# Substitutions in a minibinder against an RNA 2',3'-cyclic phosphodiesterase

The target is an RNA 2',3'-cyclic phosphodiesterase from Bacillota, with the sequence: MRLFIAINFDEKTKAGIGKAIEGLKPYASKGRFTHMDNLHLTLVFIGETVKLSQVKEAMDELRAPSFTLVIQGFGRFCRPGGDICWLGVAENEILANIYAQLSESLSQKGFVLERRPYKPHLTLGRELVLKEEINPREFQKTIEPMRLEVAKISLMQSERIAGRLKYTEIYSRELTGDEEAEN

The starting design is a 93-residue minibinder, with the sequence: VAWLTEKQIDRPINKFFSKVKVSEKDFDAFAKAIRKVGKNFKSKRMLALLISQAYDAFKAGTGETPKQLVELNYDYMTDALGDAIGFGADDDQ

Structure prediction before any mutation:
Amino acid sequence: MRLFIAINFDEKTKAGIGKAIEGLKPYASKGRFTHMDNLHLTLVFIGETVKLSQVKEAMDELRAPSFTLVIQGFGRFCRPGGDICWLGVAENEILANIYAQLSESLSQKGFVLERRPYKPHLTLGRELVLKEEINPREFQKTIEPMRLEVAKISLMQSERIAGRLKYTEIYSRELTGDEEAEN
Amino acid sequence: VAWLTEKQIDRPINKFFSKVKVSEKDFDAFAKAIRKVGKNFKSKRMLALLISQAYDAFKAGTGETPKQLVELNYDYMTDALGDAIGFGADDDQ
Repeated sequence: MRLFIAINFDEKTKAGIGKAIEGLKPYASKGRFTHMDNLHLTLVFIGETVKLSQVKEAMDELRAPSFTLVIQGFGRFCRPGGDICWLGVAENEILANIYAQLSESLSQKGFVLERRPYKPHLTLGRELVLKEEINPREFQKTIEPMRLEVAKISLMQSERIAGRLKYTEIYSRELTGDEEAEN
Repeated sequence: VAWLTEKQIDRPINKFFSKVKVSEKDFDAFAKAIRKVGKNFKSKRMLALLISQAYDAFKAGTGETPKQLVELNYDYMTDALGDAIGFGADDDQ
């Protein structure tokens, strides 16, 4: 199974991200935009594994309060095969701690994880060839910051169905109220 | 930090497939597909992860071709990780 742990969005937040995608489309001559059903914020990339129960155990060990996620900022990762355009998130200590706890628990269970610093972002499109008239700083000003209450994390399965990536939530954990995280 | 060279792409391919049994036809299909996407990598570690994941899915017998599995796992990794595939130096260096 191809797995990752993520935060999913409510319909209001998806609509706001959708506006950013529609605003970006006129500037792209090629590429693939994320389907609305696939919008997410990755916490931990896991990959292909048979150890589903151990991933669930790592998620069960997580102790963290619910929090407000602020989606803001626009960027691009430039690559030979086309760009990845993304929205960022405001710094959040609870989010950073969730990533750290999940990474530690999964590493102790023998998972090989990304070692680079966590850079939370949500992908708008991939393999994008952008026209030269786009100014990322000016485009960013067209995107209103979005606030999302995060009350759960999700284990996502990735499949290719009819030539498209499909993500399915197969497990989840609710976050607790502030300061209710136990020993 | 630089994109992986052809030699730096070929080394993980040969190392991984020396440890597993596949037909010459399936090896050639894997190697061709991995070389194509591998030029978008800066991390040998992340390329090795792509290779192992594509093979594990092949061994699971999903009925997909080596080319389809490499492309699927490349799409999945780029969507889930984004910059991690092409950003910065390999942290194993």

The site on the target lies largely on strands, which present hydrophobic and aromatic side chains (F4, F45, F77, I84, L165, Y167) among polar ones (R2, E48, T123, S158, R160). Loops add H40, H121, E114 and the arginines R32, R79, R116 and R126.

All structures and outcomes described here are computed predictions, plausible but untested by experiment. Each step modifies the current lead, meaning the best design so far, and is compared with it. The first lead is the starting design, which cannot be placed reliably on the target.

## D83I/F87Y

Once the loop substitutions D83I/F87Y are introduced, predicted binding is neither tighter nor weaker. The variant does adopt a defined position, with I83 against target H121. Binder Y87 lies on target F77, R79 and I84 and makes a backbone hydrogen bond to R116. These contacts do not explain the lack of a gain, and the pair is not retained.

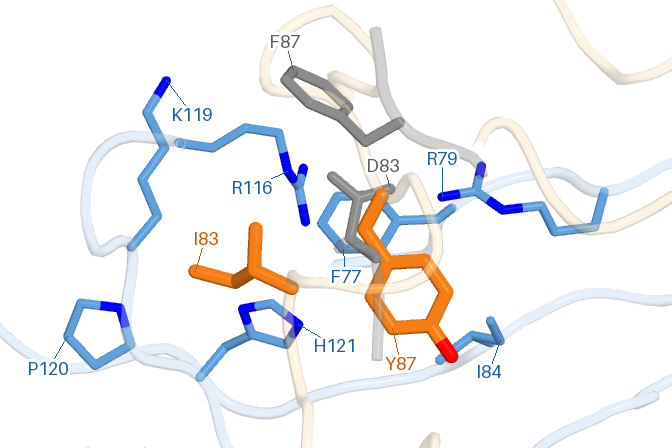
D83I/F87Y near target F77, R79, I84, R116 and H121, with old side chains in gray, new ones in orange and target residues in blue. Throughout, dashed lines are the polar contacts of just the one model drawn; some don't hold up in repeat predictions, and the text doesn't count them.

## D75W/I85N

With D75W/I85N in place, modelled binding is weaker than for the current lead. Binder helix 4 exchanges an acid for a bulky ring, and a hydrophobic loop residue turns polar. Neither design has a dependable binding geometry, so no contact accounts for the decline.

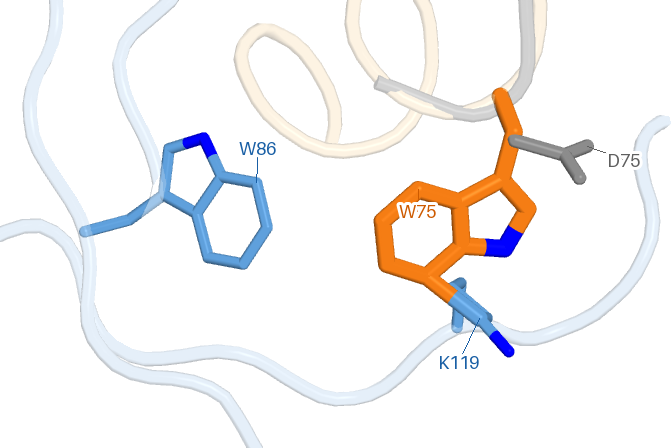
D75W near target W86 and K119, with the old binder laid onto the new pose.

## D79Q

There is reason to expect that D79Q weakens binding. A longer, neutral amide replaces a carboxylate in helix 4. Negative charge may be useful near this arginine-rich site, although the binder's placement remains uncertain.

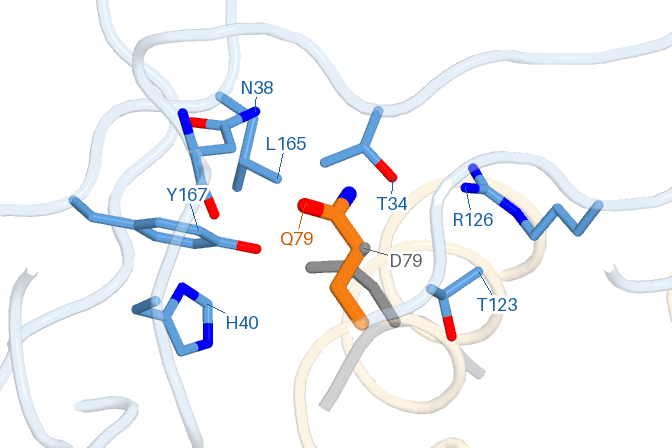
D79Q with target H40, T123 and R126.

## Q53S/D75P

The predicted verdict on Q53S/D75P is that it destabilizes binding. A polar side chain in helix 3 shrinks, while helix 4 loses an acid and gains a proline, which can distort helices. Either substitution could be responsible, and no reliable complex is available to distinguish them.

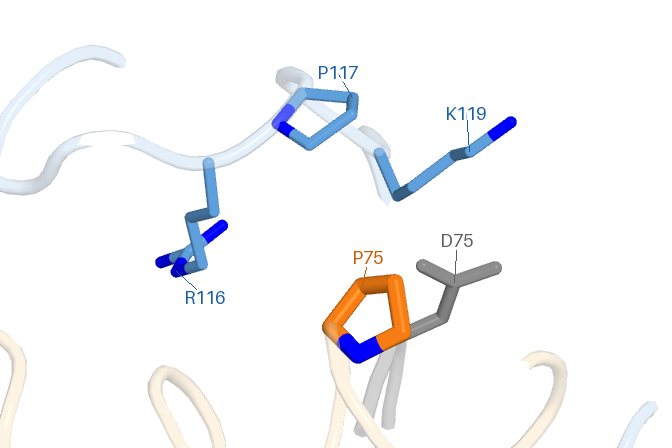
D75P near target R116, P117 and K119, with the old binder superposed on the new pose.

## D75F/M77L

D75F/M77L in the binder is expected to lower affinity. Helix 4 trades an acid for an aromatic ring and a flexible methionine for a branched leucine. The contacts remain unresolved, but the recurring decline when D75 is replaced hints that this aspartate matters.

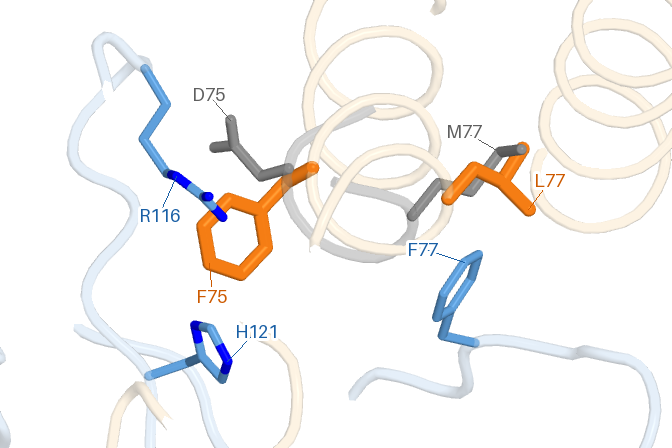
D75F/M77L near target F77, R116 and H121, with the old binder laid onto the new pose.

## W3G/D79Y

With W3G/D79Y, the binder is predicted to bind less well. An N-terminal loop loses its indole, and a phenol replaces an acid in helix 4. The result agrees with D79Q, although without a settled orientation or a separate test, W3G may share the blame.

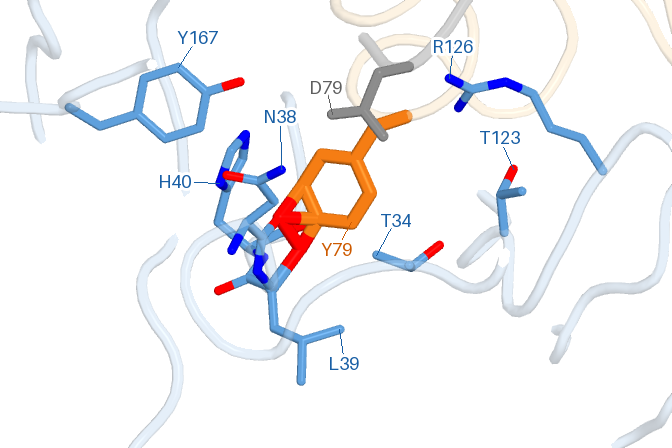
D79Y with target H40, T123, R126 and Y167.

## L49F/F87M

Once L49F/F87M is introduced, computed affinity stays about the same. F49 in binder helix 3 rests against target F45, while M87 in the loop only grazes target R79. The aromatic pairing brings no net benefit in this combination, and the starting design remains the lead.

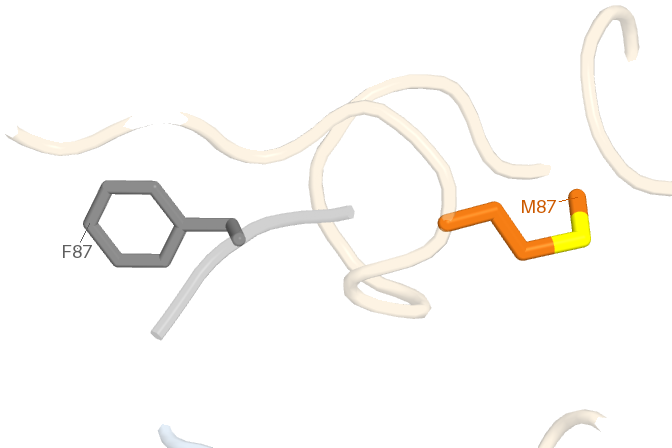
F87M, with the old binder laid onto the new pose and no target residue near enough to draw.

## R45F/D79L

With R45F/D79L in place, predicted binding is weaker than for the current lead. Charged residues in binder helices 3 and 4 become hydrophobic, and no trustworthy arrangement emerges. Leucine resembles aspartate in shape, so any cost at position 79 would plausibly reflect lost polarity and charge.

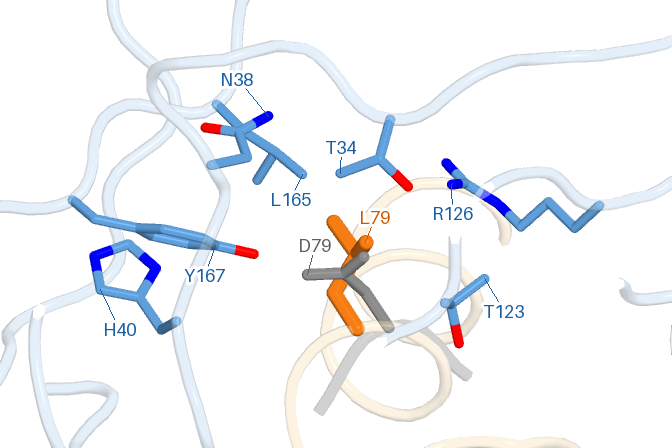
D79L with target H40, T123 and R126.

## A80K/G82R

There is reason to expect weaker binding from A80K/G82R. Long, positive side chains replace small residues in helix 4 and the following loop. Crowding or repulsion by the target's arginines is conceivable, but the geometry is too uncertain to show either.

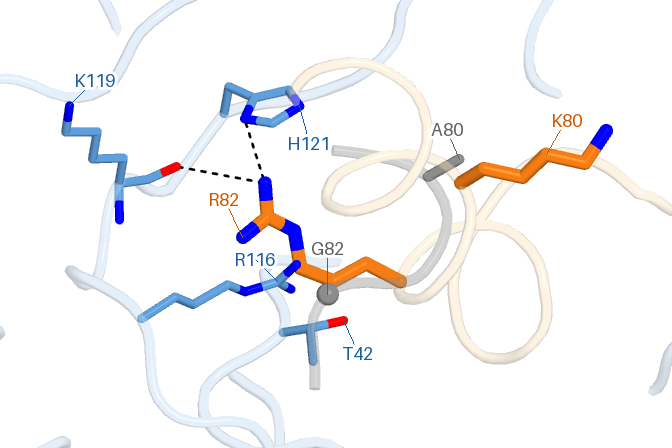
A80K/G82R near target T42, R116, K119 and H121, with the old binder superposed on the new pose.

## D79Q/A89Y

The variant D79Q/A89Y is computed to be destabilizing for binding. It has no well-defined interface to explain this. D79Q is already unfavorable alone, and a tyrosine at loop position 89 does not rescue it.

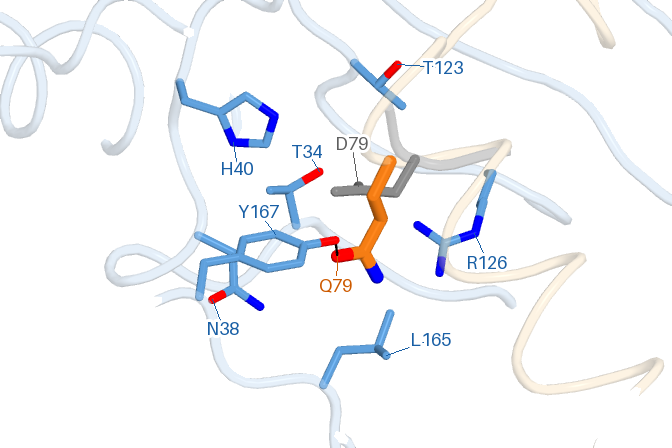
D79Q beside target N38, H40, T123 and R126.

## T78G

T78G is expected to leave affinity essentially intact. The binder now takes a definite position, but G78 in helix 4, lacking a side chain, merely brushes target R126. So slight a contact presumably adds little, and the starting design is kept.

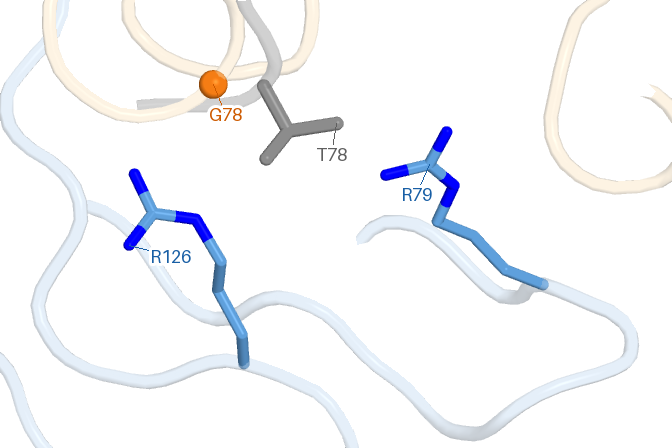
T78G with target R79 and R126.

## D83P

With D83P, the binder is predicted to bind far better. Where the starting design has no reliable placement, P83 now seats its loop against target F77, W86 and H121. A nonpolar ring should suit this aromatic patch better than a carboxylate, and proline may also steady the loop. Hydrophobicity alone seems an incomplete explanation, since isoleucine here gives no gain alongside F87Y. The D83P variant becomes the current lead.

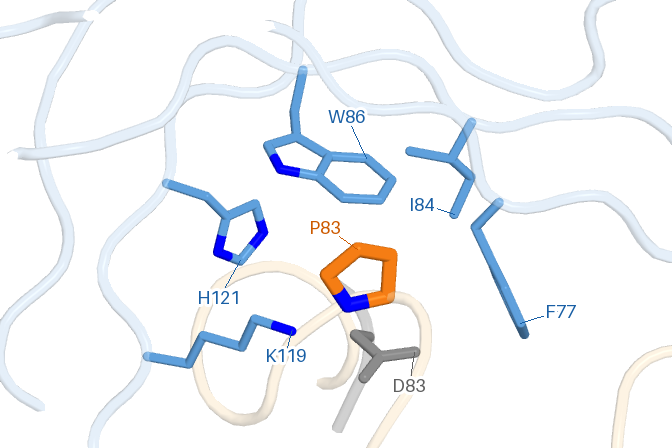
D83P with target F77, I84, W86 and H121.

## Y76L/L81Y

Once Y76L/L81Y is introduced in helix 4, the design becomes a tighter binder in the model. Binder Y76 lies against target R2, F45, S158 and Y167, hydrogen bonding to S158 and Y167. L76 gives up those bonds but retains packing with R2, F45 and Y167 and reaches F4, suggesting that an aliphatic side chain fits this aromatic surface well. Binder L81 contacts target E114 and R116, whereas Y81 meets F45 and E114 and hydrogen bonds to the E114 backbone.

Elsewhere, binder Q53 and A57 engage target E48, and binder M77 reaches target F45. Binder W3, Y74 and P83 lose contacts with target F77, R79 and W86, respectively. Closer packing around F45 may explain the gain, though neither substitution can be credited alone. Both are carried forward.

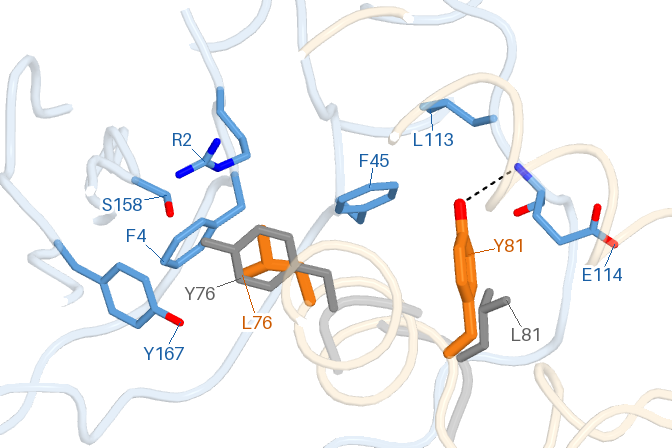
Y76L/L81Y with target R2, F4, F45, E114, S158 and Y167.

## P83Y/D90K

With P83Y/D90K in place, modelled binding is about the same as for the current lead. Y83 preserves proline's contact with target F77, adds R116, P117 and K119, and hydrogen bonds to the P117 backbone. K90 forfeits the salt bridge from binder D90 to target R79 and finds no lasting partner.

Binder D79 and A80 gain contacts with target H40 and T42, respectively, but binder Y81 loses its hydrogen bond and binder R45 approaches the like-charged target R115. Gains and losses may cancel. Proline is evidently not essential in this background, but the lead keeps P83 and D90.

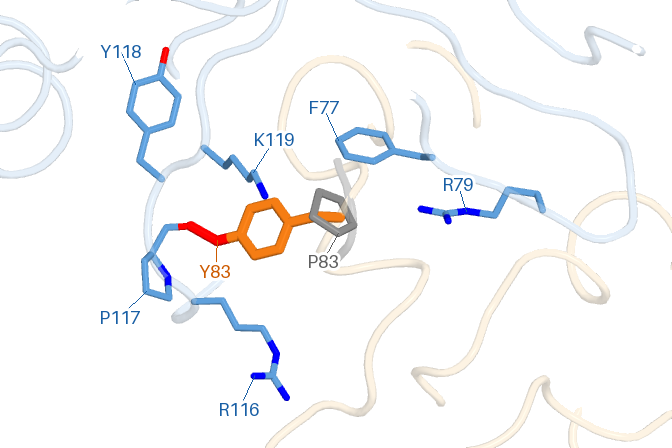
P83Y with target F77, R116, P117 and K119.

## D75S/D79Y

There is reason to expect that D75S/D79Y makes binding far weaker. In the lead, D75 forms salt bridges with target R32 and R126, while D79 pairs with R126 and hydrogen bonds to target T123. Neither serine nor tyrosine supplies that charge, and the variant can no longer be placed with confidence. These acids, a turn apart on helix 4, probably anchor the binder, consistent with the earlier losses at both positions. Both aspartates stay.

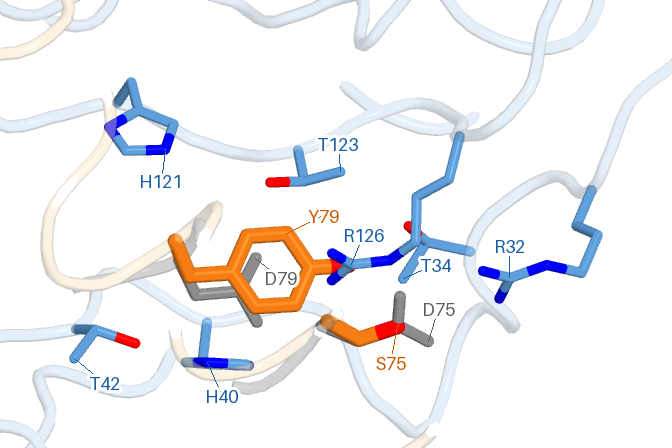
D75S/D79Y near target R32, H40, T123 and R126, with the variant laid onto the earlier design's pose.

## A57S/L72D

For A57S/L72D, the predicted effect on binding is stabilizing. In helix 3, A57 simply touches target E48, whereas the S57 hydroxyl hydrogen bonds to both E48 and R2. In helix 4, L72 rests on target R2 and L165; D72 keeps the L165 contact and forms salt bridges with R2 and R160.

Binder Y74 and D79 gain hydrogen bonds to target R79 and H40, respectively, and binder L76 reaches target S158. Binder E64 loses its salt bridge to target R160, and binder Y81 its hydrogen bond. Giving charged target residues polar partners appears to outweigh these losses, although the individual contributions are not separated. Both substitutions join the lead.

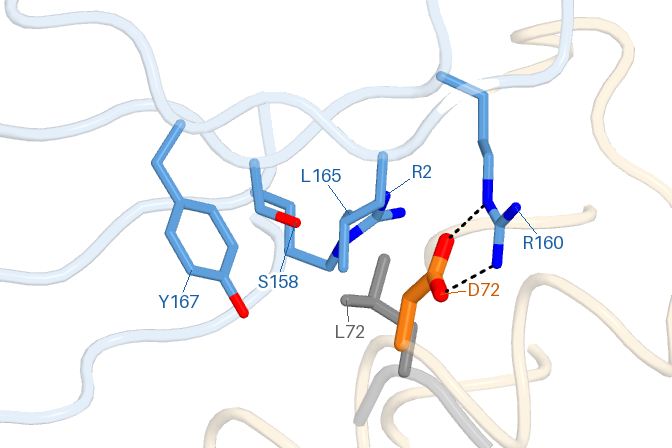
L72D with target R2, R160 and L165.

## N40S/F87N

N40S/F87N is expected to leave affinity much as it is. N40 in binder helix 2 contacts target R79 and hydrogen bonds to the G81 backbone; S40 stays against R79 and makes a backbone hydrogen bond to it instead. N87 loses the marginal contact of F87 with target R116, while binder K36 gains a salt bridge to target E127. These exchanges seem to balance, and the lead is unchanged.

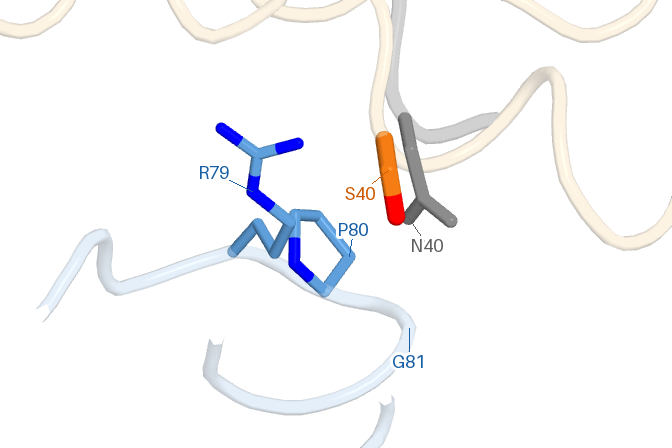
N40S with target R79, P80 and G81.

## M46I/F87A

With M46I/F87A, the binder is predicted to bind about equally well. I46 in helix 3 lies against target E114, as methionine does. A87 trades a glancing contact with target R116 for similarly faint ones with F77, C78 and R79, suggesting that the phenyl ring contributes little. The pair is not adopted.

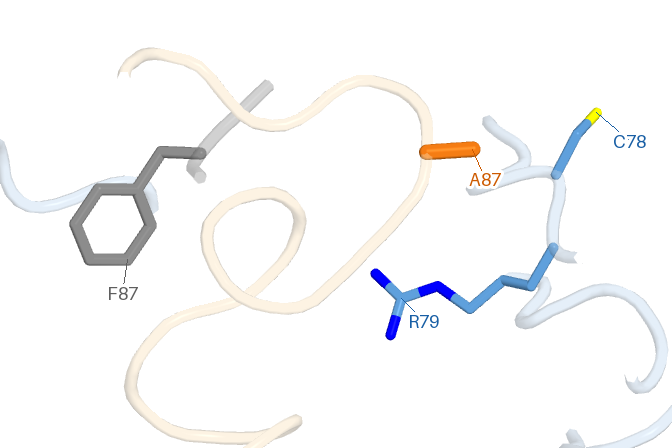
F87A near target C78 and R79, with the old binder laid onto the new pose.

## The design carrying A57S/L72D/Y76L/L81Y/D83P

The best design overall, predicted to bind far better than the start, has the sequence: VAWLTEKQIDRPINKFFSKVKVSEKDFDAFAKAIRKVGKNFKSKRMLALLISQAYDSFKAGTGETPKQLVEDNYDLMTDAYGPAIGFGADDDQ

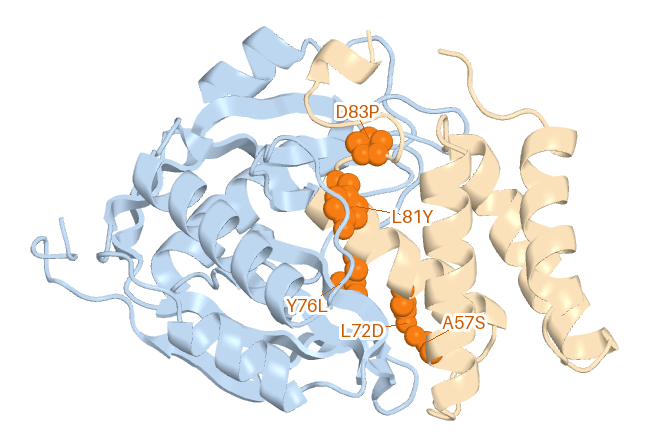
The final complex, with the target in pale blue, the binder in pale orange and side chains that differ from the start as orange spheres.

## What the target asks of a binder

The predictions favor an interface carried by helix 4, with acids facing the target's arginines: binder D72 against R2 and R160, D75 against R32 and R126, and D79 against R126, H40 and T123. Alongside them, binder L76, M77, A80 and Y81 supply nonpolar and aromatic packing around target F45. In helix 3, hydrogen-bonding side chains such as Q53 and S57 suit the region around target E48. The support for positions 57, 72, 76 and 81 comes from paired substitutions.

At binder position 83, the predictions favor an uncharged ring against target F77. Proline gives the only large gain traced to a single substitution, and tyrosine is tolerated in a later lead together with D90K. Binder positions 40, 46 and especially 87 appear permissive.

The main change to avoid is replacing binder D75 or D79, since every variant lacking either is predicted to bind worse. Long, positive side chains placed together at binder positions 80 and 82 are also disfavored.